Side-chain replacements in a nanobody against peptide deformylase

The target was peptide deformylase: MAILNILEFPDPRLRTIAKPVEVVDDAVRQLIDDMFETMYEAPGIGLAATQVNVHKRIVVMDLSEDKSEPRVFINPEFEPLTEDMDQYQEGCLSVPGFYENVDRPQKVRIKALDRDGNPFEEVAEGLLAVCIQHECDHLNGKLFVDYLSTLKRDRIRKKLEKQHRQQA

The starting nanobody, numbered sequentially along its chain, was: QVQLQESGGGLVQAGGSLRLSCAASGYTDSIIETAWYRQAPGKEREFVAAIYRSGSLEYADSVKGRFTISRDNAKNTVYLQMNSLKPEDTAVYYCAAEAIIGLQRHDYWGQGTQVTVSS

Co-folded model of the target and the binder:
Amino acid sequence: MAILNILEFPDPRLRTIAKPVEVVDDAVRQLIDDMFETMYEAPGIGLAATQVNVHKRIVVMDLSEDKSEPRVFINPEFEPLTEDMDQYQEGCLSVPGFYENVDRPQKVRIKALDRDGNPFEEVAEGLLAVCIQHECDHLNGKLFVDYLSTLKRDRIRKKLEKQHRQQA
Amino acid sequence: QVQLQESGGGLVQAGGSLRLSCAASGYTDSIIETAWYRQAPGKEREFVAAIYRSGSLEYADSVKGRFTISRDNAKNTVYLQMNSLKPEDTAVYYCAAEAIIGLQRHDYWGQGTQVTVSS
């Protein structure tokens, strides 16, 4: 298993629209295993393939206390089930060191394939609802900073660009 | 941010008892696990016990049956009751917490409290 490189805002590859997985084969499962290793090492509770420069509609997640409940979402879609919004202070492995409040529907229906390619459906609330919406945004080239004011997002971009120059 | 403050360490005779406290402040509702670790001079830091948000408990084999971890949610405090203490339990005891903030896991550590068990 390998640790993959996580792209950081404002890298334009984060804006790529991911393509559906047509066949859930061993190559896809190997990528999923690498994404889990990467997520746990980072450490995050979710990771989308776009963040590791793979343009497939794959999300991995583990919301458990002890990293014992890995979840896989292939070709995930979600539908809000309410107009009621919850605010959550989001961060992202692709926007390191920045945390901002984002409003999202509090309840959604998820449809996806599991690690074996079997379809499943789930109603999500709480942290799962926030996380799946956040990760699906990545697959559509969208970041949580896109919900912020232009001034705040531009400030974040400039700080990260400066950090990247100092690391190079 | 989560801040942790340990207390309750000291000198105790072998066979005695001591209770450590770990008081948490800040974003305490985000904590999913609180644990005790210890480090003796010249040794690696080792796991002692953990309590999860769910109430599940975990103990190192070396302390099972002698140590008990517990939590008072109203006080945001986790306790380690140490009974039948042995000289081998002498170490600096650290409280650690894991929290989920901003869709990421964060580890926080206290400063440590000395426990010395004399023979």

All structures and effects on binding described here were computed predictions, not laboratory measurements.

The first variant put threonine in place of Glu33 in the binder's CDR1 loop and isoleucine in place of Leu57 in CDR2. Neither old residue had a steady target contact. Once both were in the sequence, predicted affinity was higher, and this became the running best. Thr33 only grazed the target's Glu65, and Ile57 found no lasting partner. Removing a negative charge near Glu65 may have helped, although neither replacement was tried alone.

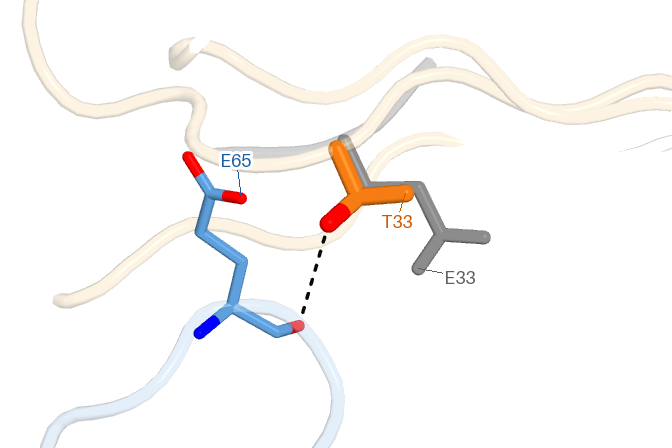
Threonine in place of Glu33 near target Glu65, with the old side chain gray, the new one orange and the target blue. In every panel, a dashed line is a polar contact in that particular model; the discussion ignores those that don't recur across predictions.

The second variant had aspartate in place of Ser54 in CDR2 and lysine in place of Arg105 in CDR3. Ser54 had hydrogen-bonded to target Glu65. Arg105 had lain against target Pro43, Ile45 and Lys67, hydrogen-bonded to the backbones of Pro43, Asp62 and Ser64, and formed a salt bridge with Asp62. The pair was predicted to be strongly affinity-lowering and was dropped. No reliable binding arrangement emerged, so repulsion between the new aspartate and Glu65 remained a conjecture.

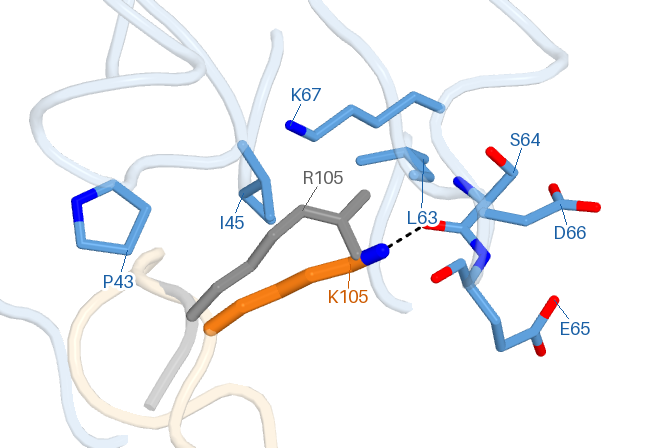
Lysine in place of Arg105, with target Pro43, Ile45, Ser64 and Lys67.

Next came valine in place of Ile32 in CDR1 and lysine in place of Glu58 in CDR2. Ile32 had rested on target Glu65, while Glu58 had no consistent partner. Put simply, this binder was predicted to stick more tightly, and both replacements were kept. Val32 still met Glu65, and Lys58 formed a salt bridge with target Asp66. Reversing a charge beside this acidic loop was a plausible source of the gain, though valine may have contributed.

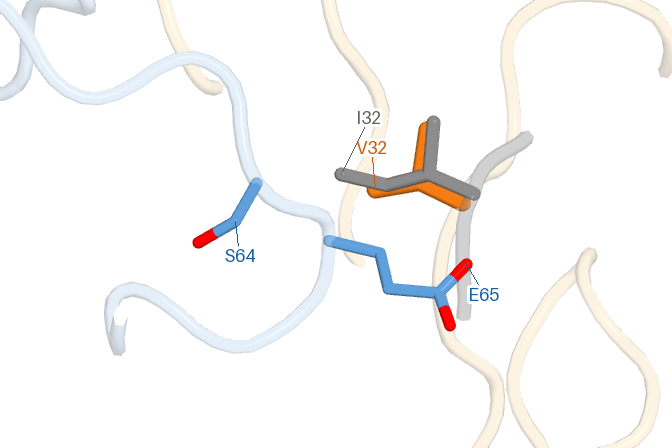
Valine in place of Ile32, beside target Ser64 and Glu65.

The fourth variant altered CDR3, with histidine in place of Gly102 and tryptophan in place of Gln104. Gly102 had shared a backbone hydrogen bond with target Gly91, and Gln104 had leaned on target Leu93. In the running best, the pair seemed highly unfavorable to modelled binding and was discarded. His102 kept the bond and reached target Gln89 and Tyr99, while Trp104 spread over target Pro43, Gly91, Cys92, Leu93 and Pro96. The binder's Lys58 lost its salt bridge, suggesting that the added bulk shifted the nanobody.

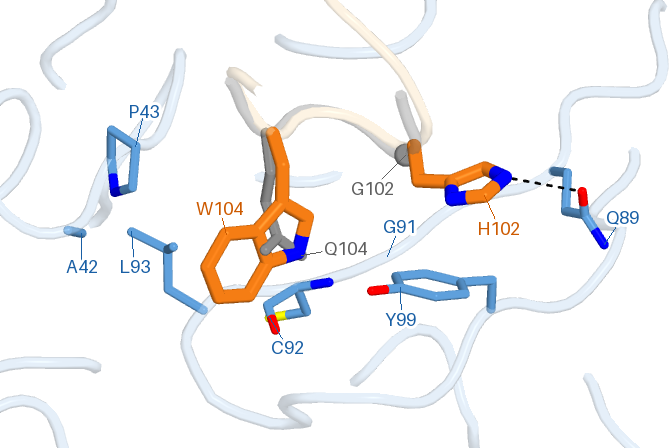
Histidine in place of Gly102 and tryptophan in place of Gln104, with target Gln89, Gly91, Leu93 and Tyr99.

Glutamate in place of Tyr52 in CDR2 was then combined with leucine in place of Ile100 in CDR3. Tyr52 had covered target Glu65 and Asp66, and Ile100 had touched target Ile45. Modelled in complex with the target, this was seemingly a much weaker binder, and it was set aside. Leu100 still met Ile45 and reached target Leu127, but Glu52 brought a negative charge close to Glu65 and Asp66, making repulsion the likelier cause.

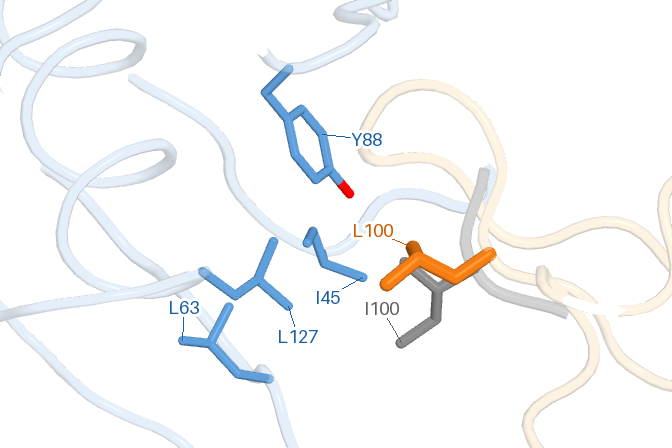
Leucine in place of Ile100, among target Ile45, Leu63, Tyr88 and Leu127.

The sixth variant carried alanine in place of Tyr52 and leucine in place of Ile101. The tyrosine had lain over target Glu65 and Asp66, whereas Ile101, in CDR3, had only brushed target Gln89 and Tyr99. Owing to these replacements, the predicted complex weakened, and neither was kept. Both new residues made only glancing contacts, and the binder's Lys58 lost its salt bridge. Alanine was probably too small to supply the ring's packing.

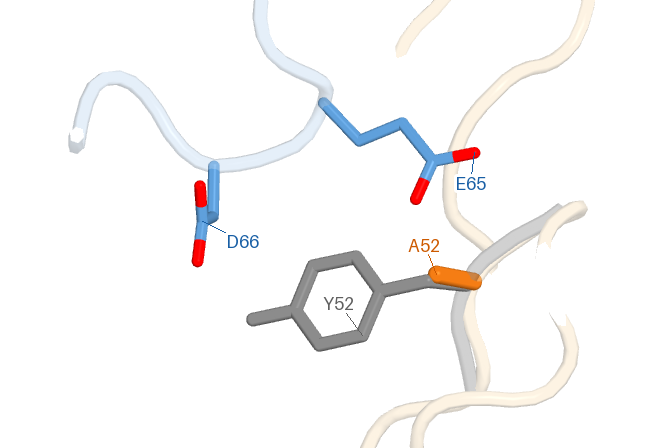
Alanine in place of Tyr52, beside target Glu65 and Asp66.

The seventh variant put leucine in place of Arg53, which had skimmed target Glu65 from CDR2, and aspartate in place of Ile100, which had rested on target Ile45. With both present, computed affinity was far lower, and the running best stood. The Leu53 backbone bonded to Glu65, but Asp100 scarcely met target Ile45, Tyr88 and Leu127. Salt bridges to target Asp66 and Lys67 vanished, as did the backbone bond to Pro43. A charge among nonpolar side chains was probably costly, since it sheds water without gaining a partner.

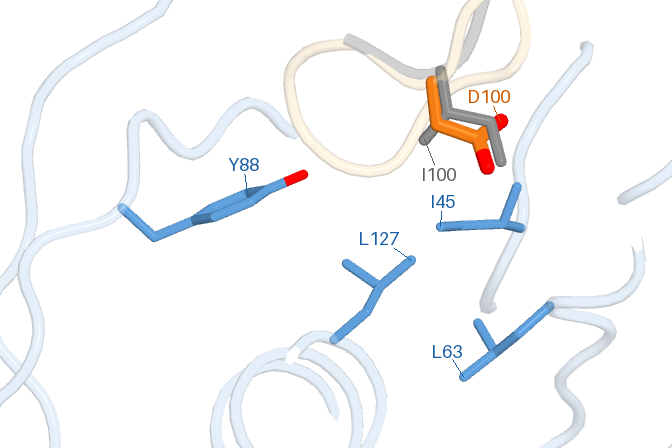
Aspartate in place of Ile100, among target Ile45, Leu63, Tyr88 and Leu127.

The eighth variant had only tryptophan in place of Arg105. The arginine had packed against target Pro43, Ile45 and Lys67 and bonded to the backbones of Pro43, Asp62 and Ser64. The prediction marked it as affinity-enhancing, and it became the running best. Trp105 kept the packing and the Pro43 bond and also reached target Glu65. Its broad ring apparently outweighed the loss of the bonds to Asp62 and Ser64, and of one from the binder's Thr33 to the Glu65 backbone.

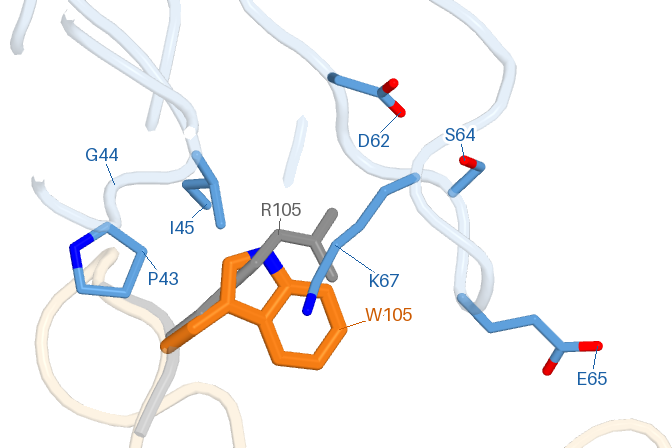
Tryptophan in place of Arg105, with target Pro43, Ile45, Glu65 and Lys67.

Arginine in place of Gln104 was next paired with arginine in place of Trp105. The glutamine had touched target Leu93, and the tryptophan target Pro43, Ile45, Glu65 and Lys67. In short, this binder was expected to stick less tightly, and it was not retained. Arg104 still met Leu93, while Arg105 regained its bonds to target Asp62 and Ser64 but lacked the Pro43 bond and the Glu65 contact. Giving up the ring could account for the decline.

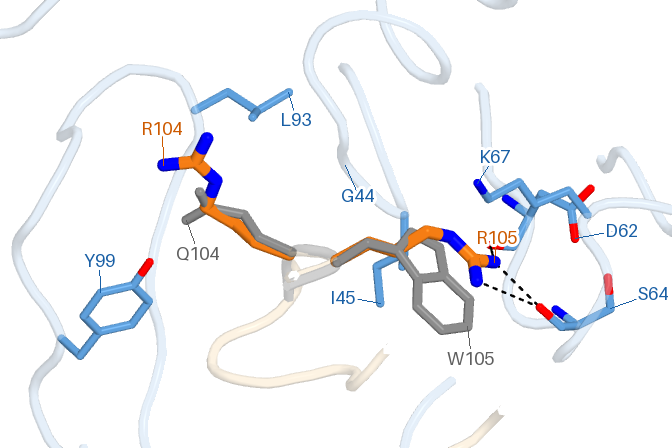
Arginine in place of both Gln104 and Trp105, with target Ile45, Asp62, Ser64 and Leu93.

The tenth variant had asparagine in place of Thr33, which had grazed target Glu65, and aspartate in place of Ile100, a packing partner of target Ile45. Placed in the running best, they appeared very unfavorable to predicted binding and were rejected. The complex was too uncertain for contacts to be read, but a second large loss with Asp100 suggested that this position needed a nonpolar side chain.

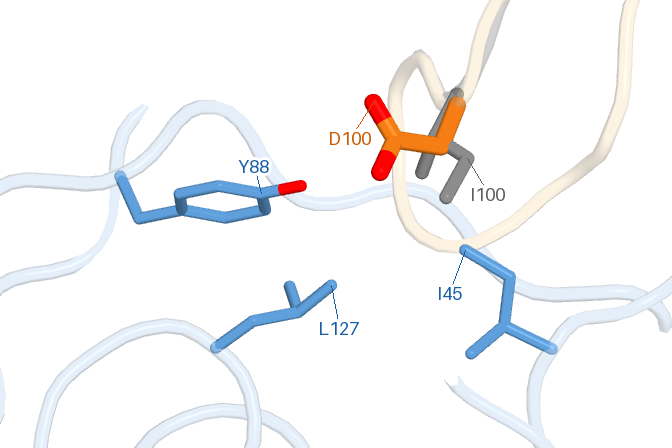
Aspartate in place of Ile100, with target Ile45, Tyr88 and Leu127.

The eleventh variant put leucine in place of Glu98 in CDR3 and arginine in place of Trp105. Glu98 had formed a salt bridge with target Lys67, which Trp105 also touched, along with Pro43, Ile45 and Glu65. As modelled with the target, it looked a far weaker binder and was dropped. Leu98 settled against Glu65, and the binder's Ser54 lost its hydrogen bonds to that residue. These lost polar links probably compounded the removal of tryptophan, despite a salt bridge from Arg105 to target Asp62.

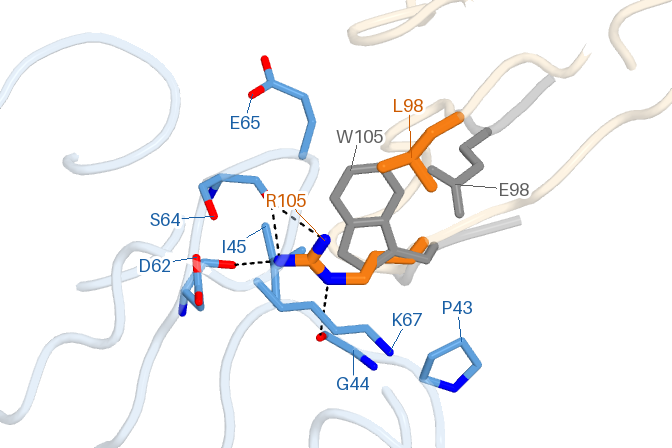
Leucine in place of Glu98 and arginine in place of Trp105, with target Asp62, Glu65 and Lys67.

The twelfth variant had leucine in place of both Val32, which had pressed on target Glu65, and Arg53, which had hardly reached it. As a result, the computed complex weakened, and the running best was unchanged. Leu32 still packed against Glu65 and the Leu53 backbone bonded to it, so the contacts did not explain the loss.

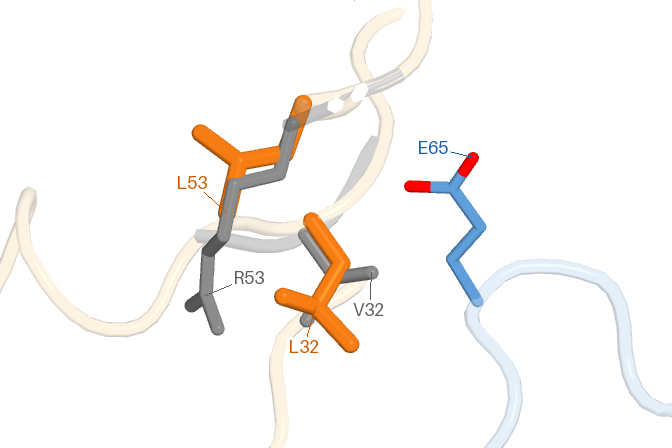
Leucine in place of both Val32 and Arg53, beside target Glu65.

Tyrosine in place of Gly102 then accompanied asparagine in place of Trp105. The glycine had bonded to the backbone of target Gly91, and the tryptophan had covered target Pro43, Ile45, Glu65 and Lys67. Once these were in the sequence, expected affinity was much lower, and neither was carried forward. The model gave no dependable placement for the binder. Crowding at position 102 and lost packing at 105 were both plausible causes.

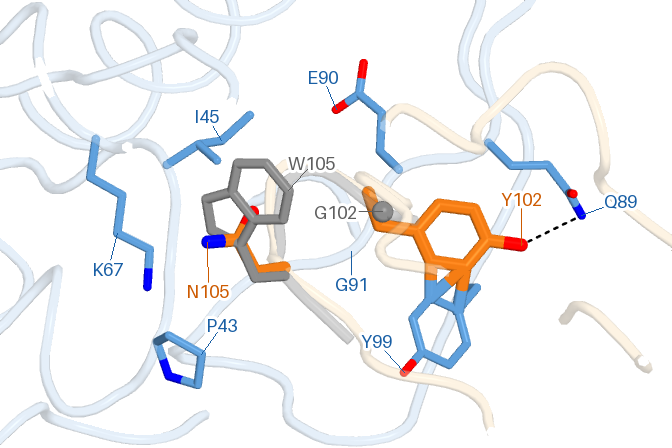
Tyrosine in place of Gly102 and asparagine in place of Trp105, with target Pro43, Ile45, Gly91 and Tyr99.

The fourteenth variant carried valine in place of Leu103 and leucine in place of His106, both in CDR3. Leu103 had nestled among target Ile45, Tyr88 and the helical residue His134, sharing a backbone hydrogen bond with Ile45. His106 had rested on target Tyr99. The pair was predicted to be sharply affinity-lowering and was discarded. No trustworthy complex emerged. Valine may have been too short for the pocket, but its effect could not be separated from that of losing His106.

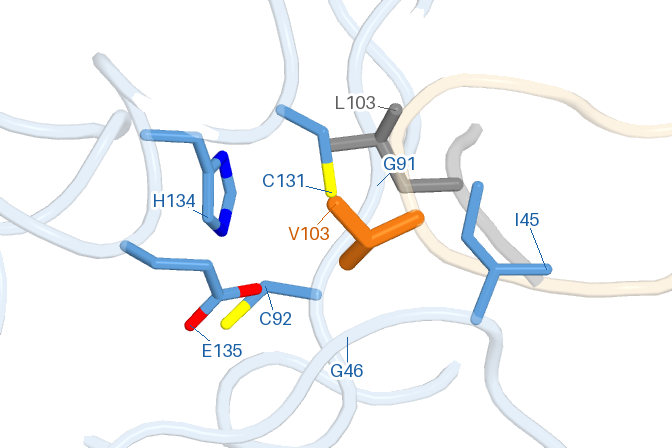
Valine in place of Leu103, with target Ile45, Gly91, Cys92 and His134.

The fifteenth variant put serine in place of Gly102 and proline in place of Leu103, residues whose backbones had bonded to target Gly91 and Ile45 respectively. Put simply, the binder was predicted to hold far less tightly, and it was set aside. Its position on the target was unresolved. Proline lacks a backbone amide hydrogen and serine is less flexible than glycine, so either could have disturbed the backbone pairing.

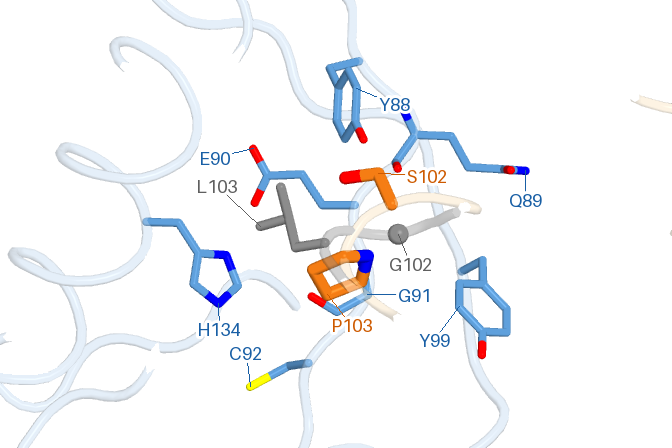
Serine in place of Gly102 and proline in place of Leu103, overlaid on the running best's pose near target Tyr88, Gly91 and His134.

The sixteenth variant had phenylalanine in place of both Leu103 and Trp105. The leucine had contacted target Ile45, Tyr88 and His134, and the tryptophan target Pro43, Ile45, Glu65 and Lys67. The pair seemed strongly unfavorable to modelled binding and was not kept. Both backbone bonds survived. Phe103 lost Tyr88 but reached target Glu90, Leu127, Val130 and Cys131, while Phe105 lost Glu65. Phenylalanine may have been too bulky at one site and too small at the other.

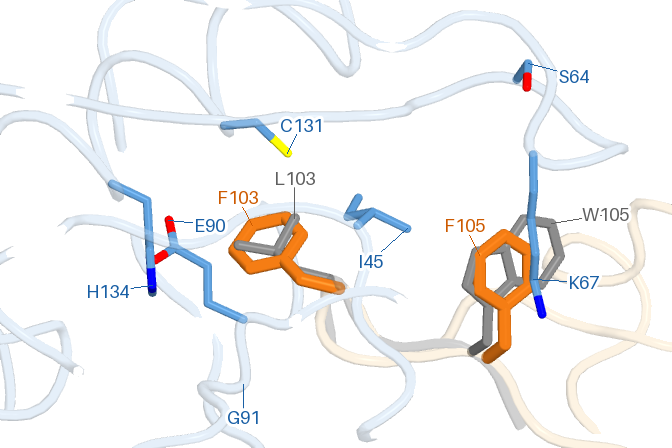
Phenylalanine in place of both Leu103 and Trp105, with target Ile45, Lys67, Glu90, Cys131 and His134.

The best design overall was the eighth variant, carrying Val32, Thr33, Ile57, Lys58 and Trp105. It was predicted to bind far better than the start, with a confidently modelled interface. Its sequence was: QVQLQESGGGLVQAGGSLRLSCAASGYTDSIVTTAWYRQAPGKEREFVAAIYRSGSIKYADSVKGRFTISRDNAKNTVYLQMNSLKPEDTAVYYCAAEAIIGLQWHDYWGQGTQVTVSS

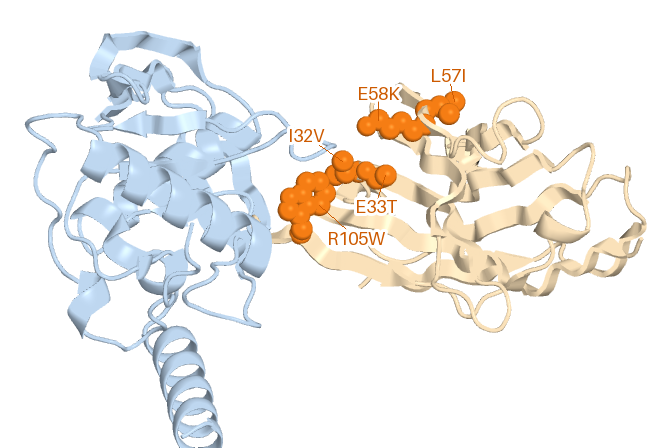
The final complex, with the target pale blue, the binder pale orange and side chains that differ from the start as orange spheres.

Against this target, the predictions favored a CDR3 that combined backbone hydrogen bonds with well-fitted nonpolar packing. The binder's Gly102, Leu103 and Trp105 paired with the backbones of target Gly91, Ile45 and Pro43. The preferred residues were nonpolar at 100, glycine at 102, leucine at 103 and a broad aromatic at 105, with Glu98 countering target Lys67 and with Gln104 and His106 resting on target Leu93 and Tyr99. Only the preference for tryptophan over arginine was tested in isolation.

Around the target's acidic Glu65 and Asp66, the predictions favored compact Val32, aromatic Tyr52 and hydrogen-bonding Ser54, without acids at binder positions 33 and 58, although the Lys58 salt bridge was not among the final design's steady contacts. They disfavored variants that brought negative charge to that loop or to position 100, enlarged Gly102, or reshaped Leu103, even when new contacts appeared.